The binder covers a patch of β-strands and adjoining loops on an AAA-ATPase from Toshachvirinae, a surface that mixes nonpolar side chains, polar and charged groups, and exposed backbone. All structures and effects on binding described here are computed, and none is measured.

Target sequence: MNNILDLAVPATETVTSVNILIHGDSGAGKTTFAGSGRDNGKNDLILAIEKGTVSAARSGSQANVLQINTWEELNQAIDAIVDDPDRFEWVVVDSITKLQDLIWDHILSEAVGRNPSRSRYKRELQEYGEAQARLSEVVERLNNSDANILWTALSDLEVDEQGNEFKMPSIHGRGGKQAAWVCAQMDTVIYLSVIEHNGRLHRRFQFNKTPEAYAKDRLQTFQKAQGDLTLAKLTDKIVGVGEEDNTNNETKEN

Starting binder, a helical protein of 65 residues: MSLLEYAKMLEEATSSKQVEKIIAMIKEDFGKEVADEAFEAYMEALENGLLERFEKSVEEIERRQ

Computed backbone of the complex, before any changes:
């Protein structure tokens, strides 16, 4: 007789891969961060949905870039990643904001194919549910894989029930509920902003929710705010937290 | 307002705009050179995860005055 409870494993054996989202305004440095993995990013894959993704090349990153132009190309890439999740240290989706546009391009192209009189500039009410479901499917397929996933997004202003404005990832749907759902699928959500000083921009990475922006860090990697950070340093911190737990168990139990 | 009080404000800042405002206030009260040193110390502390030690770095700047 099969007993499903026999499949249970110790919690220390369940930590496999991590899913992180970074959001910030245009020009905040999200793509620079995404290309800054260990070994100058050379073991990382960037799924470039943003048009003209030259910023990785300009930053000198050795990250592998795959330009994604269609829904079909995206699904082929996801299939390959899910089937071989250890091929890359990080798989970056740049950006989830533009992924929504790619999904809509697909939905509208299919609608025009079924009815040539259909405007490809008008979204129908029933199609919003499909767009949301397709986004959720992409997030679930990648985040439930054994690959480490980094999502980039623009930031947008949201309003809470008290009327206070705060920054959230720019993900549209259901009056902000789609963005909240996506954030709930992440281990860590980082808000990236810039400080201008003497005509230079300095990056500030926020790991905790503040009145100004949503963030969270279930991985407990850094203090509330962090200065100029690379994906390499974040990766080292994630690995180091795991190693510290293993070595410290003996000393803490005594 | 003292430089140490500004350092405490920087430690408690929750946004990049707040940091910019505080640095501008330091510049107004103490001049550009002190503001630049305070900002550099702030960013170094932030980058190294040592923000709670930032007041000590500011105390060193004050001793130079």
């Amino acid at each position: 007789m099969n007993n499903i409870l026999d499949l249970a494993v110790p919690a220390t054996e369940t930590v496999t891969s991590v899913n992180i989202l970074i959001h910030g305004d245009s020009g905040a440095g999200k793509t620079t961060f995404a290309g800054s993995g260990r070994d100058n990013g050379k073991n990382d894959l960037i799924l470039a949905i943003e048009k003209g993704t030259v910023s990785a090349a300009r930053s000198g990153s050795q990250a592998n870039v795959l330009q994604i132009n269609t829904w079909e190309e995206l699904n082929q890439a996801i299939d390959a990643i899910v089937d071989d999740p250890d091929r890359f240290e990080w798989v970056v989706v740049d950006s989830i904001t533009k992924l929504q546009d790619l999904i809509w391009d697909h939905i509208l192209s299919e609608a025009v194919g079924r009815n040539p009189s259909r405007s490809r500039y008008k979204r129908e009410l029933q199609e919003y549910g499909e767009a949301q479901a397709r986004l959720s499917e992409v997030v679930e397929r990648l985040n439930n894989s054994d690959a480490n996933i980094l999502w980039t997004a623009l930031s947008d202003l949201e309003v809470d029930e008290q009327g206070n404005e705060f920054k959230m990832p720019s993900i549209h749907g259901r009056g902000g509920k789609q963005a909240a759902w996506v954030c709930a699928q992440m281990d860590t959500v980082i808000y990236l902003s810039v400080i201008e000083h003497n005509g230079r921009l300095h990056r500030r990475f926020q790991f905790n929710k503040t009145p100004e922006a949503y963030a969270k860090d279930r991985l407990q990697t850094f203090q509330k705010a962090q200065g100029d950070l690379t994906l390499a340093k974040l990766t080292d911190k994630i690995v180091g937290v795991g190693e510290e737990d293993n070595t410290n168990n003996e000393t803490k139990e005594n | 307002m003292s430089l140490l009080e500004y350092a405490k404000m920087l430690e408690e800042a929750t946004s990049s705009k707040q940091v910019e405002k505080i640095i501008a206030m330091i510049k107004e009260d103490f001049g550009k050179e002190v503001a630049d040193e305070a900002f550099e110390a702030y960013m170094e502390a932030l980058e190294n995860g040592l923000l709670e030690r930032f007041e000590k770095s500011v105390e060193e700047i004050e001793r130079r005055q």

In the starting model, binder helix 2 lies against target I195 and E196. Helix 3 runs from target H197 and N198, past H202, to the stretch from A225 to G227. The starting binder serves as the current lead until a variant displaces it.

## Trial 1: position 46

Against the target, the form with L to D at position 46 is predicted to perform on a par with the current lead. On helix 3, L46 packs against target A225, Q226 and G227 and makes backbone hydrogen bonds to the latter two. D46 gives these up and rests against target F222. Other contacts also rearrange, with binder E11 gaining a salt bridge to target K224 and binder Y42 a hydrogen bond to target R204. The gains may offset the losses. The lead keeps L46.

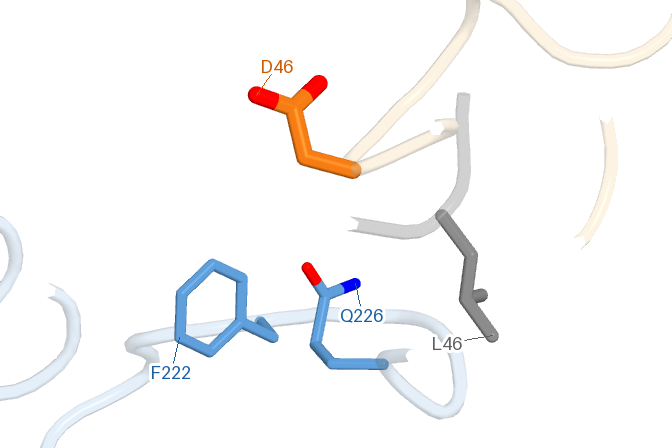
L to D at position 46 near target F222 and Q226, with the old binder laid onto the new pose; old side chains are gray, new ones orange and target residues blue. These views use one predicted model apiece and draw its polar contacts as dashes; the description keeps to bonds found in a majority of the models.

## Trial 2: positions 4, 47 and 48

This variant carries L to Q at position 4, E to R at position 47 and N to D at position 48; its predicted affinity rises above that of the current lead. On helix 3, E47 packs against target G227 and hydrogen-bonds through its backbone to Q226. R47 keeps the packing, extends it to target D228 and forms a salt bridge there, while its backbone now bonds to target K233. Position 4 makes no steady contact either way, and position 48 loses a glancing touch on target Q226. Placing a positive charge beside an aspartate is the likeliest benefit, though this trial cannot separate the replacements. All three are carried forward.

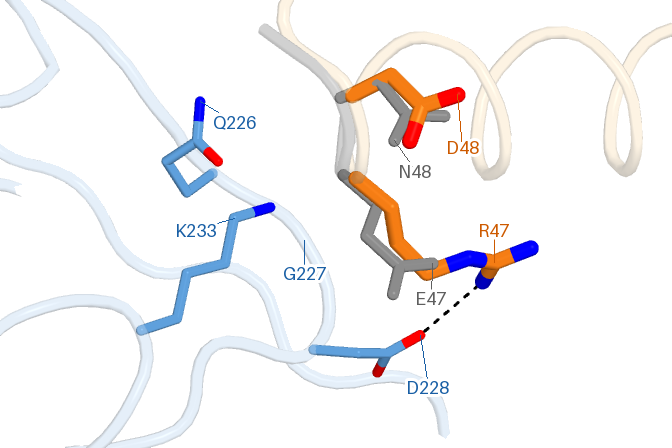
E to R at position 47 and N to D at position 48, with target Q226, G227, D228 and K233.

## Trial 3: positions 20 and 36

Modeling suggests that, with E to L at position 20 and D to E at position 36, the binder loses much of its affinity. E20, on helix 2, packs against target I195 and hydrogen-bonds to the backbone of E196. Leucine preserves the packing but has no polar group for that bond. On helix 3, E36 retains the hydrogen bonds of D36 to target H197 and N198 and adds packing on H197. Suspicion therefore falls on position 20, without proof, and neither replacement is kept.

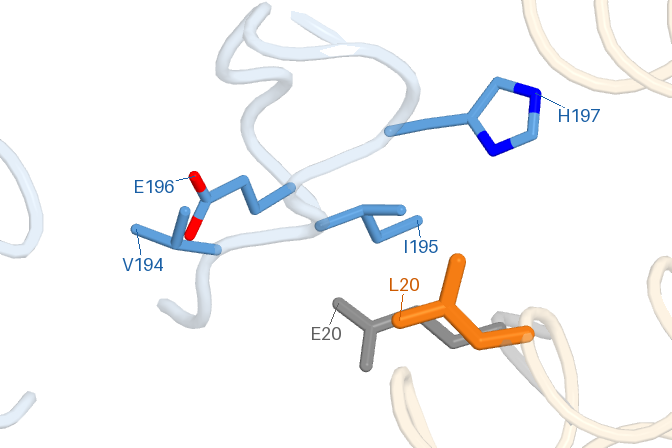
E to L at position 20, with target V194, I195, E196 and H197.

## Trial 4: position 38

Predicted binding by the variant with A to T at position 38 surpasses that of the current lead. Neither residue at this helix 3 position makes steady contact with the target, so the contacts do not explain the gain. T38 joins the lead.

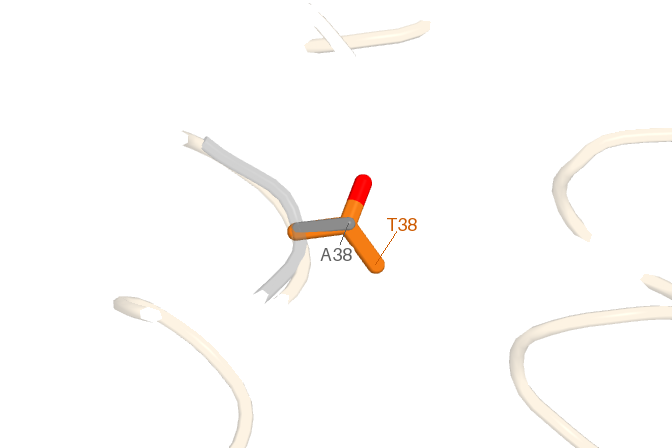
A to T at position 38, with no target residue close enough to be drawn.

## Trial 5: positions 16, 43 and 46

After S to P at position 16, M to A at position 43 and L to D at position 46, modeled binding moves sharply downward from the current lead. No reliable bound arrangement emerges. In the lead, S16 on helix 2 hydrogen-bonds to target S193 and packs against I195, M43 on helix 3 rests on target H202, and L46 covers target A225 to G227. Proline removes a hydroxyl, alanine most of a nonpolar side chain. Since D46 alone is tolerated in the starting binder, the other replacements or the combination probably cause the loss. All are discarded.

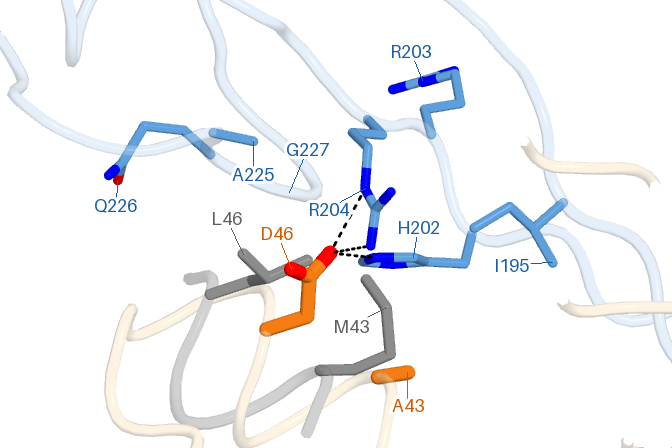
L to D at position 46 and M to A at position 43, with target I195, H202 to R204 and A225 to G227.

## Trial 6: position 20

Introducing E to N at position 20 decreases the binder's predicted affinity. Asparagine is neutral and one carbon shorter than glutamate. It only grazes target I195 and E196, losing both the packing and the hydrogen bond to the target backbone. Reach, and possibly charge, appears to matter here. The lead keeps E20.

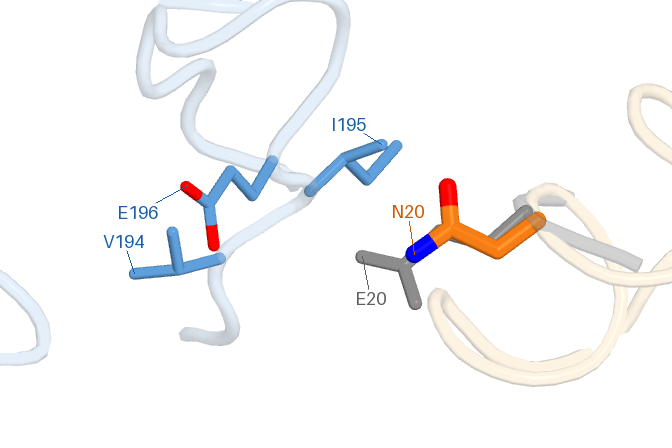
E to N at position 20, with target V194, I195 and E196.

## Trial 7: position 56

The form with K to R at position 56 is expected to bind about as well as the current lead. This helix 4 position has no lasting contact with the target in either form, and the positive charge is conserved, which fits the neutral result. K56 stays.

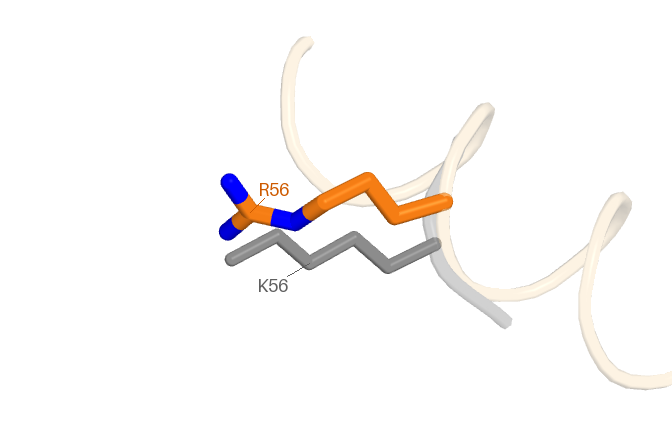
K to R at position 56, with no target residue near enough to be shown.

## Trial 8: positions 19, 23 and 35

This variant has V to S at position 19, I to L at position 23 and A to L at position 35; its computed affinity falls far below the current lead's. On helix 2, V19 packs against target I195, whereas the small, polar S19 makes no steady contact. Position 23 loses its light touch on target H197, while L35 on helix 3 now packs against that histidine. Binder S16 and E20 also lose their packing on I195. New hydrogen bonds to target N198, T210 and E212 apparently cannot make up for uncovering the isoleucine, although no single replacement can be blamed. The lead is unchanged.

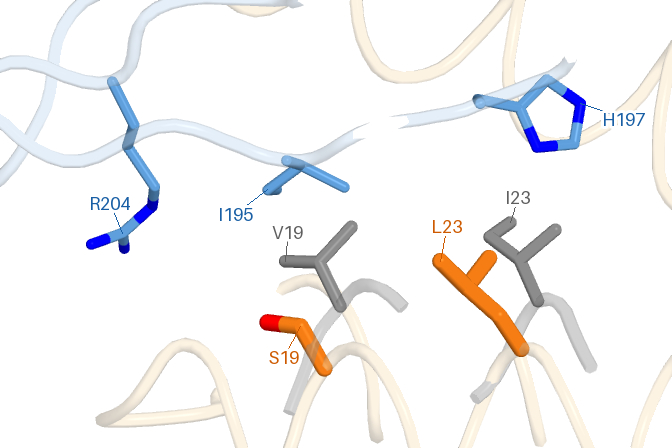
V to S at position 19 and I to L at position 23, with target I195, H197 and R204.

## Trial 9: position 46

Modeling suggests that, upon L to K at position 46, the binder loses a great deal of affinity. The fit of L46 against target A225 to G227 gives way to no dependable pose. Charge alone is an incomplete explanation, because aspartate is tolerated here in the starting binder. A long, positive side chain may be a particularly poor match near target K224. L46 is retained.

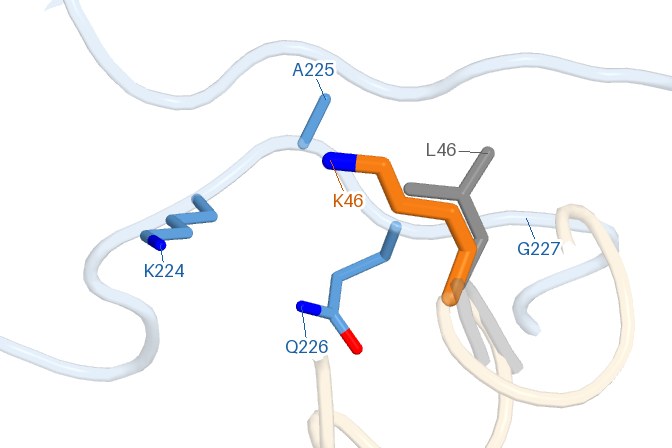
L to K at position 46, with target K224, A225, Q226 and G227.

## Trial 10: position 43

Predicted binding by the variant with M to E at position 43 trails that of the current lead by a wide margin. M43 lays a flexible, nonpolar side chain against target H202, and with glutamate the model cannot place the binder with confidence. A carboxylate is costly to withdraw from water, which may explain the result. The lead keeps M43.

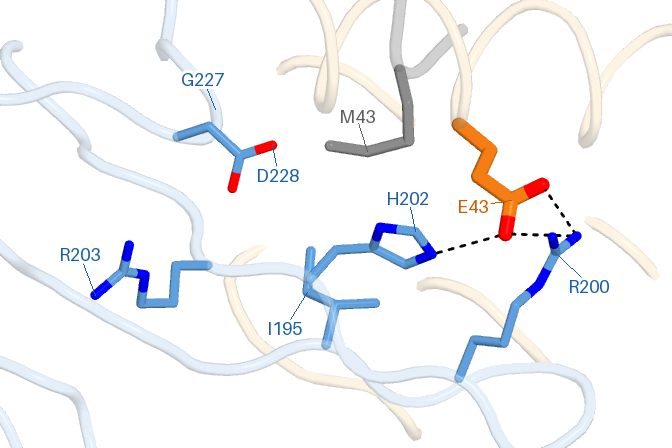
M to E at position 43, with target I195, R200, H202, R203, G227 and D228.

## Trial 11: positions 23, 36 and 39

Per the model, binding after I to R at position 23, D to S at position 36 and F to M at position 39 moves steeply downward from the current lead. R23, like I23, merely brushes target H197. The short S36 loses the hydrogen bonds of D36 to target H197 and N198. F39, on helix 3, spans target I195, H197 and H202, but M39 reaches only H197. The binder shifts, gaining contacts through E11 while its S16 leaves target S193 and I195. Either position 36 or 39 could account for the loss, and none of the replacements is kept.

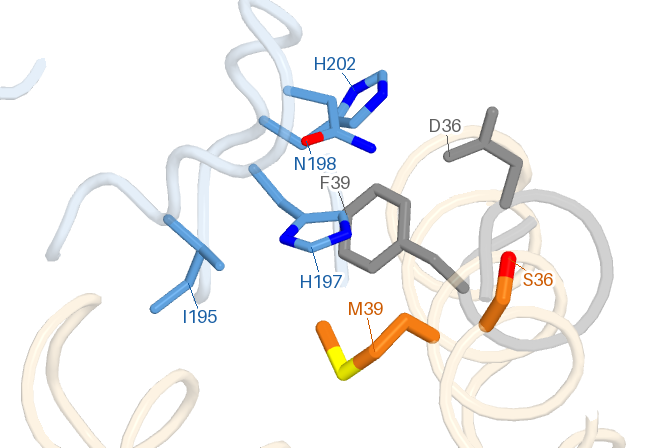
F to M at position 39 and D to S at position 36, with target I195, H197, N198 and H202.

## Trial 12: positions 20 and 35

Introducing E to Q at position 20 and A to E at position 35 greatly decreases predicted affinity. The model finds no convincing pose. Glutamine removes the charge from the side chain that meets target I195 and the E196 backbone, while E35 puts a larger, charged group where alanine just touches target H197. Their effects cannot be separated here, and both are dropped.

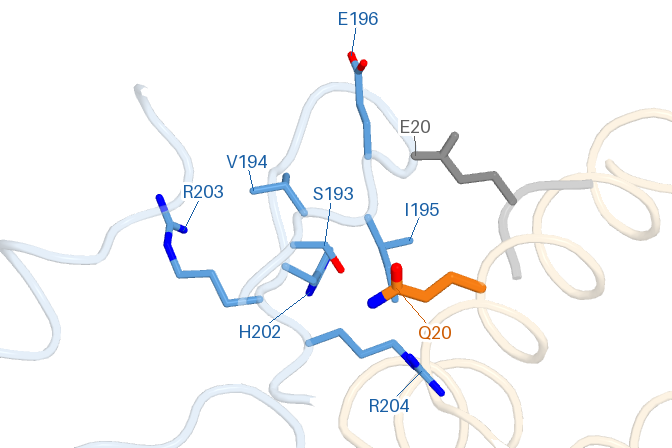
E to Q at position 20, with the variant laid onto the earlier design's pose beside target S193 to E196 and H202 to R204.

## Trial 13: positions 12 and 20

The form with E to K at position 12 and E to Q at position 20 is predicted to perform worse than the current lead. Position 12, on helix 1, makes no steady contact either way. Q20 preserves both the packing on target I195 and the hydrogen bond to the E196 backbone, so the contacts do not explain the decline. A neutral amide may be a weaker partner than a carboxylate, or the charge reversal at position 12 may contribute. The deeper loss in trial 12 hints that E35 adds a penalty of its own. The lead keeps both glutamates.

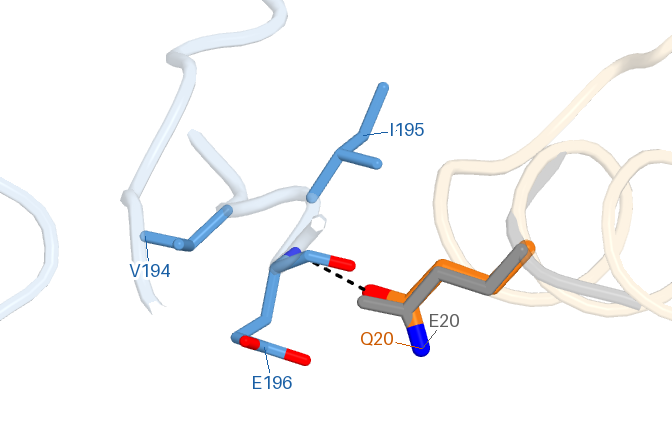
E to Q at position 20, with target V194, I195 and E196.

## Trial 14: position 39

This variant carries F to H at position 39; its modeled affinity drops far below the current lead's. H39 packs against target H197 and hydrogen-bonds to it, but loses the contacts of F39 with I195 and H202. As in trial 11, the binder shifts and its S16 leaves target S193 and I195. The broad, nonpolar phenyl ring seems to hold the binder in register in a way that a smaller, polar ring cannot. F39 stays.

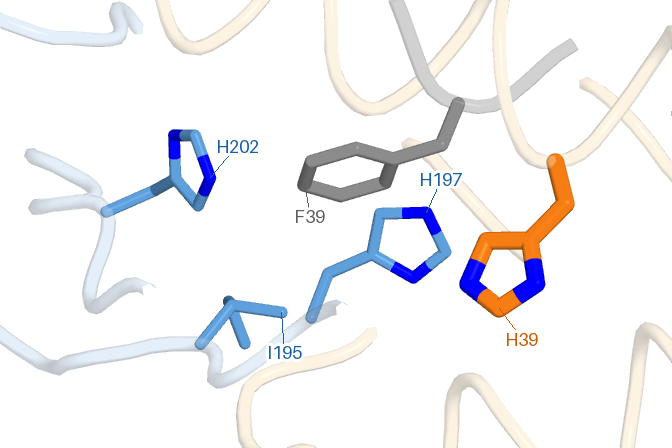
F to H at position 39, with target I195, H197 and H202.

## Trial 15: position 47

Modeling suggests that, upon R to H at position 47, the binder loses affinity. H47 still packs against target D228, and its backbone hydrogen-bonds to target Q226 and K233, but the salt bridge and the packing on G227 disappear. Histidine is shorter and mostly uncharged at neutral pH, so the result supports a role for the arginine's pairing with D228. The lead retains R47.

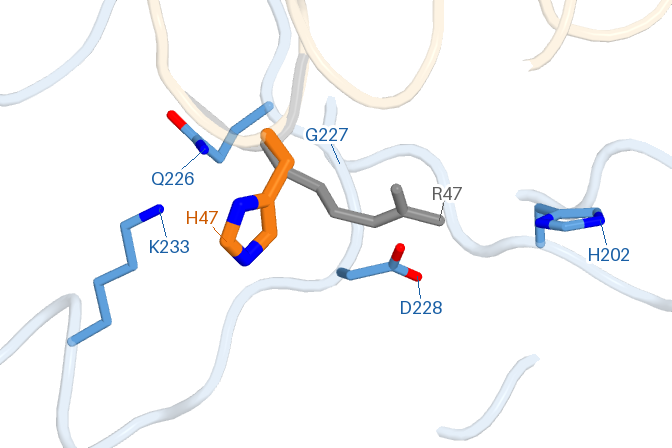
R to H at position 47, with target H202, Q226, G227, D228 and K233.

## Trial 16: positions 40 and 42

Computed binding by the variant with E to F at position 40 and Y to W at position 42 falls far short of the current lead's. No trustworthy pose is found. Both positions lie on helix 3, where E40 lightly touches target R200 and Y42 skims target I195 and R204. Larger rings may crowd the interface, or the loss of a negative charge near R200 may matter. Neither replacement is adopted.

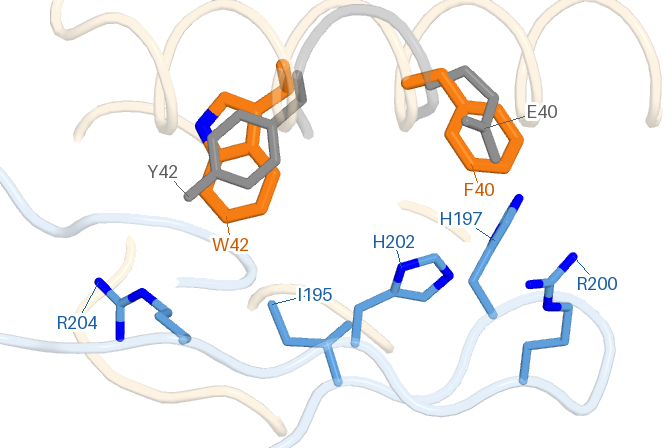
Y to W at position 42 and E to F at position 40, with target I195, H197, R200, H202 and R204.

## Trial 17: positions 54 and 57

Per the model, binding after F to L at position 54 and S to P at position 57 moves upward from the current lead. Both positions are on helix 4 and have no steady target contact before or after. Elsewhere, binder T14 and Q18 gain hydrogen bonds to target E212, and binder Y42 gains one to target R204. Proline tends to interrupt helices, so an indirect adjustment of the fold is plausible, though neither replacement is tested alone. Both are kept.

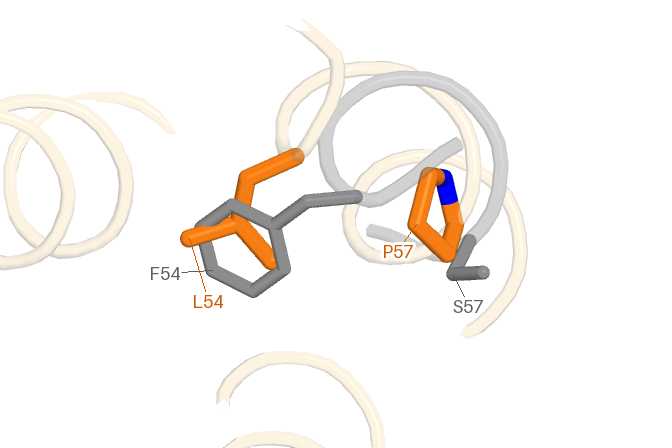
F to L at position 54 and S to P at position 57, with no target residue close enough to be drawn.

## The resulting design

The best design overall comes from trial 17 and differs from the start by Q4, T38, R47, D48, L54 and P57. It is predicted to bind far better than the starting binder, and its interface is modeled with confidence.

Final sequence: MSLQEYAKMLEEATSSKQVEKIIAMIKEDFGKEVADETFEAYMEALRDGLLERLEKPVEEIERRQ

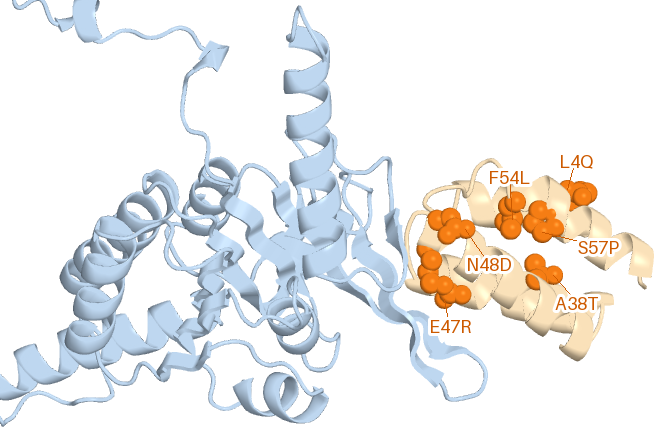
The whole final complex, with the target pale blue, the binder pale orange and the side chains that differ from the start as orange spheres.

## What the predictions favor

The predictions favor nonpolar cover over target I195, H197 and H202. On the binder, this means a phenyl ring at position 39 and methionine at 43, probably helped by valine at 19. Leucine at 46 suits target A225 to G227, although aspartate is tolerated there in the starting binder.

Around this core, the models prefer polar side chains of matching reach and charge: glutamate at binder position 20 for the backbone of target E196, and arginine at 47 for target D228. Binder D36 bonds to target H197 and N198, S16 to S193, Y42 to R204, and T14 and Q18 to E212, though their individual contributions are not isolated. Positions without direct contact, such as 38, 54 and 57, are also worth varying.

The replacements to avoid, by these predictions, are histidine at 39 or 47, glutamate at 43, lysine at 46 and asparagine at 20. Combinations that uncover target I195 or put bulky rings at binder positions 40 and 42 are also disfavored.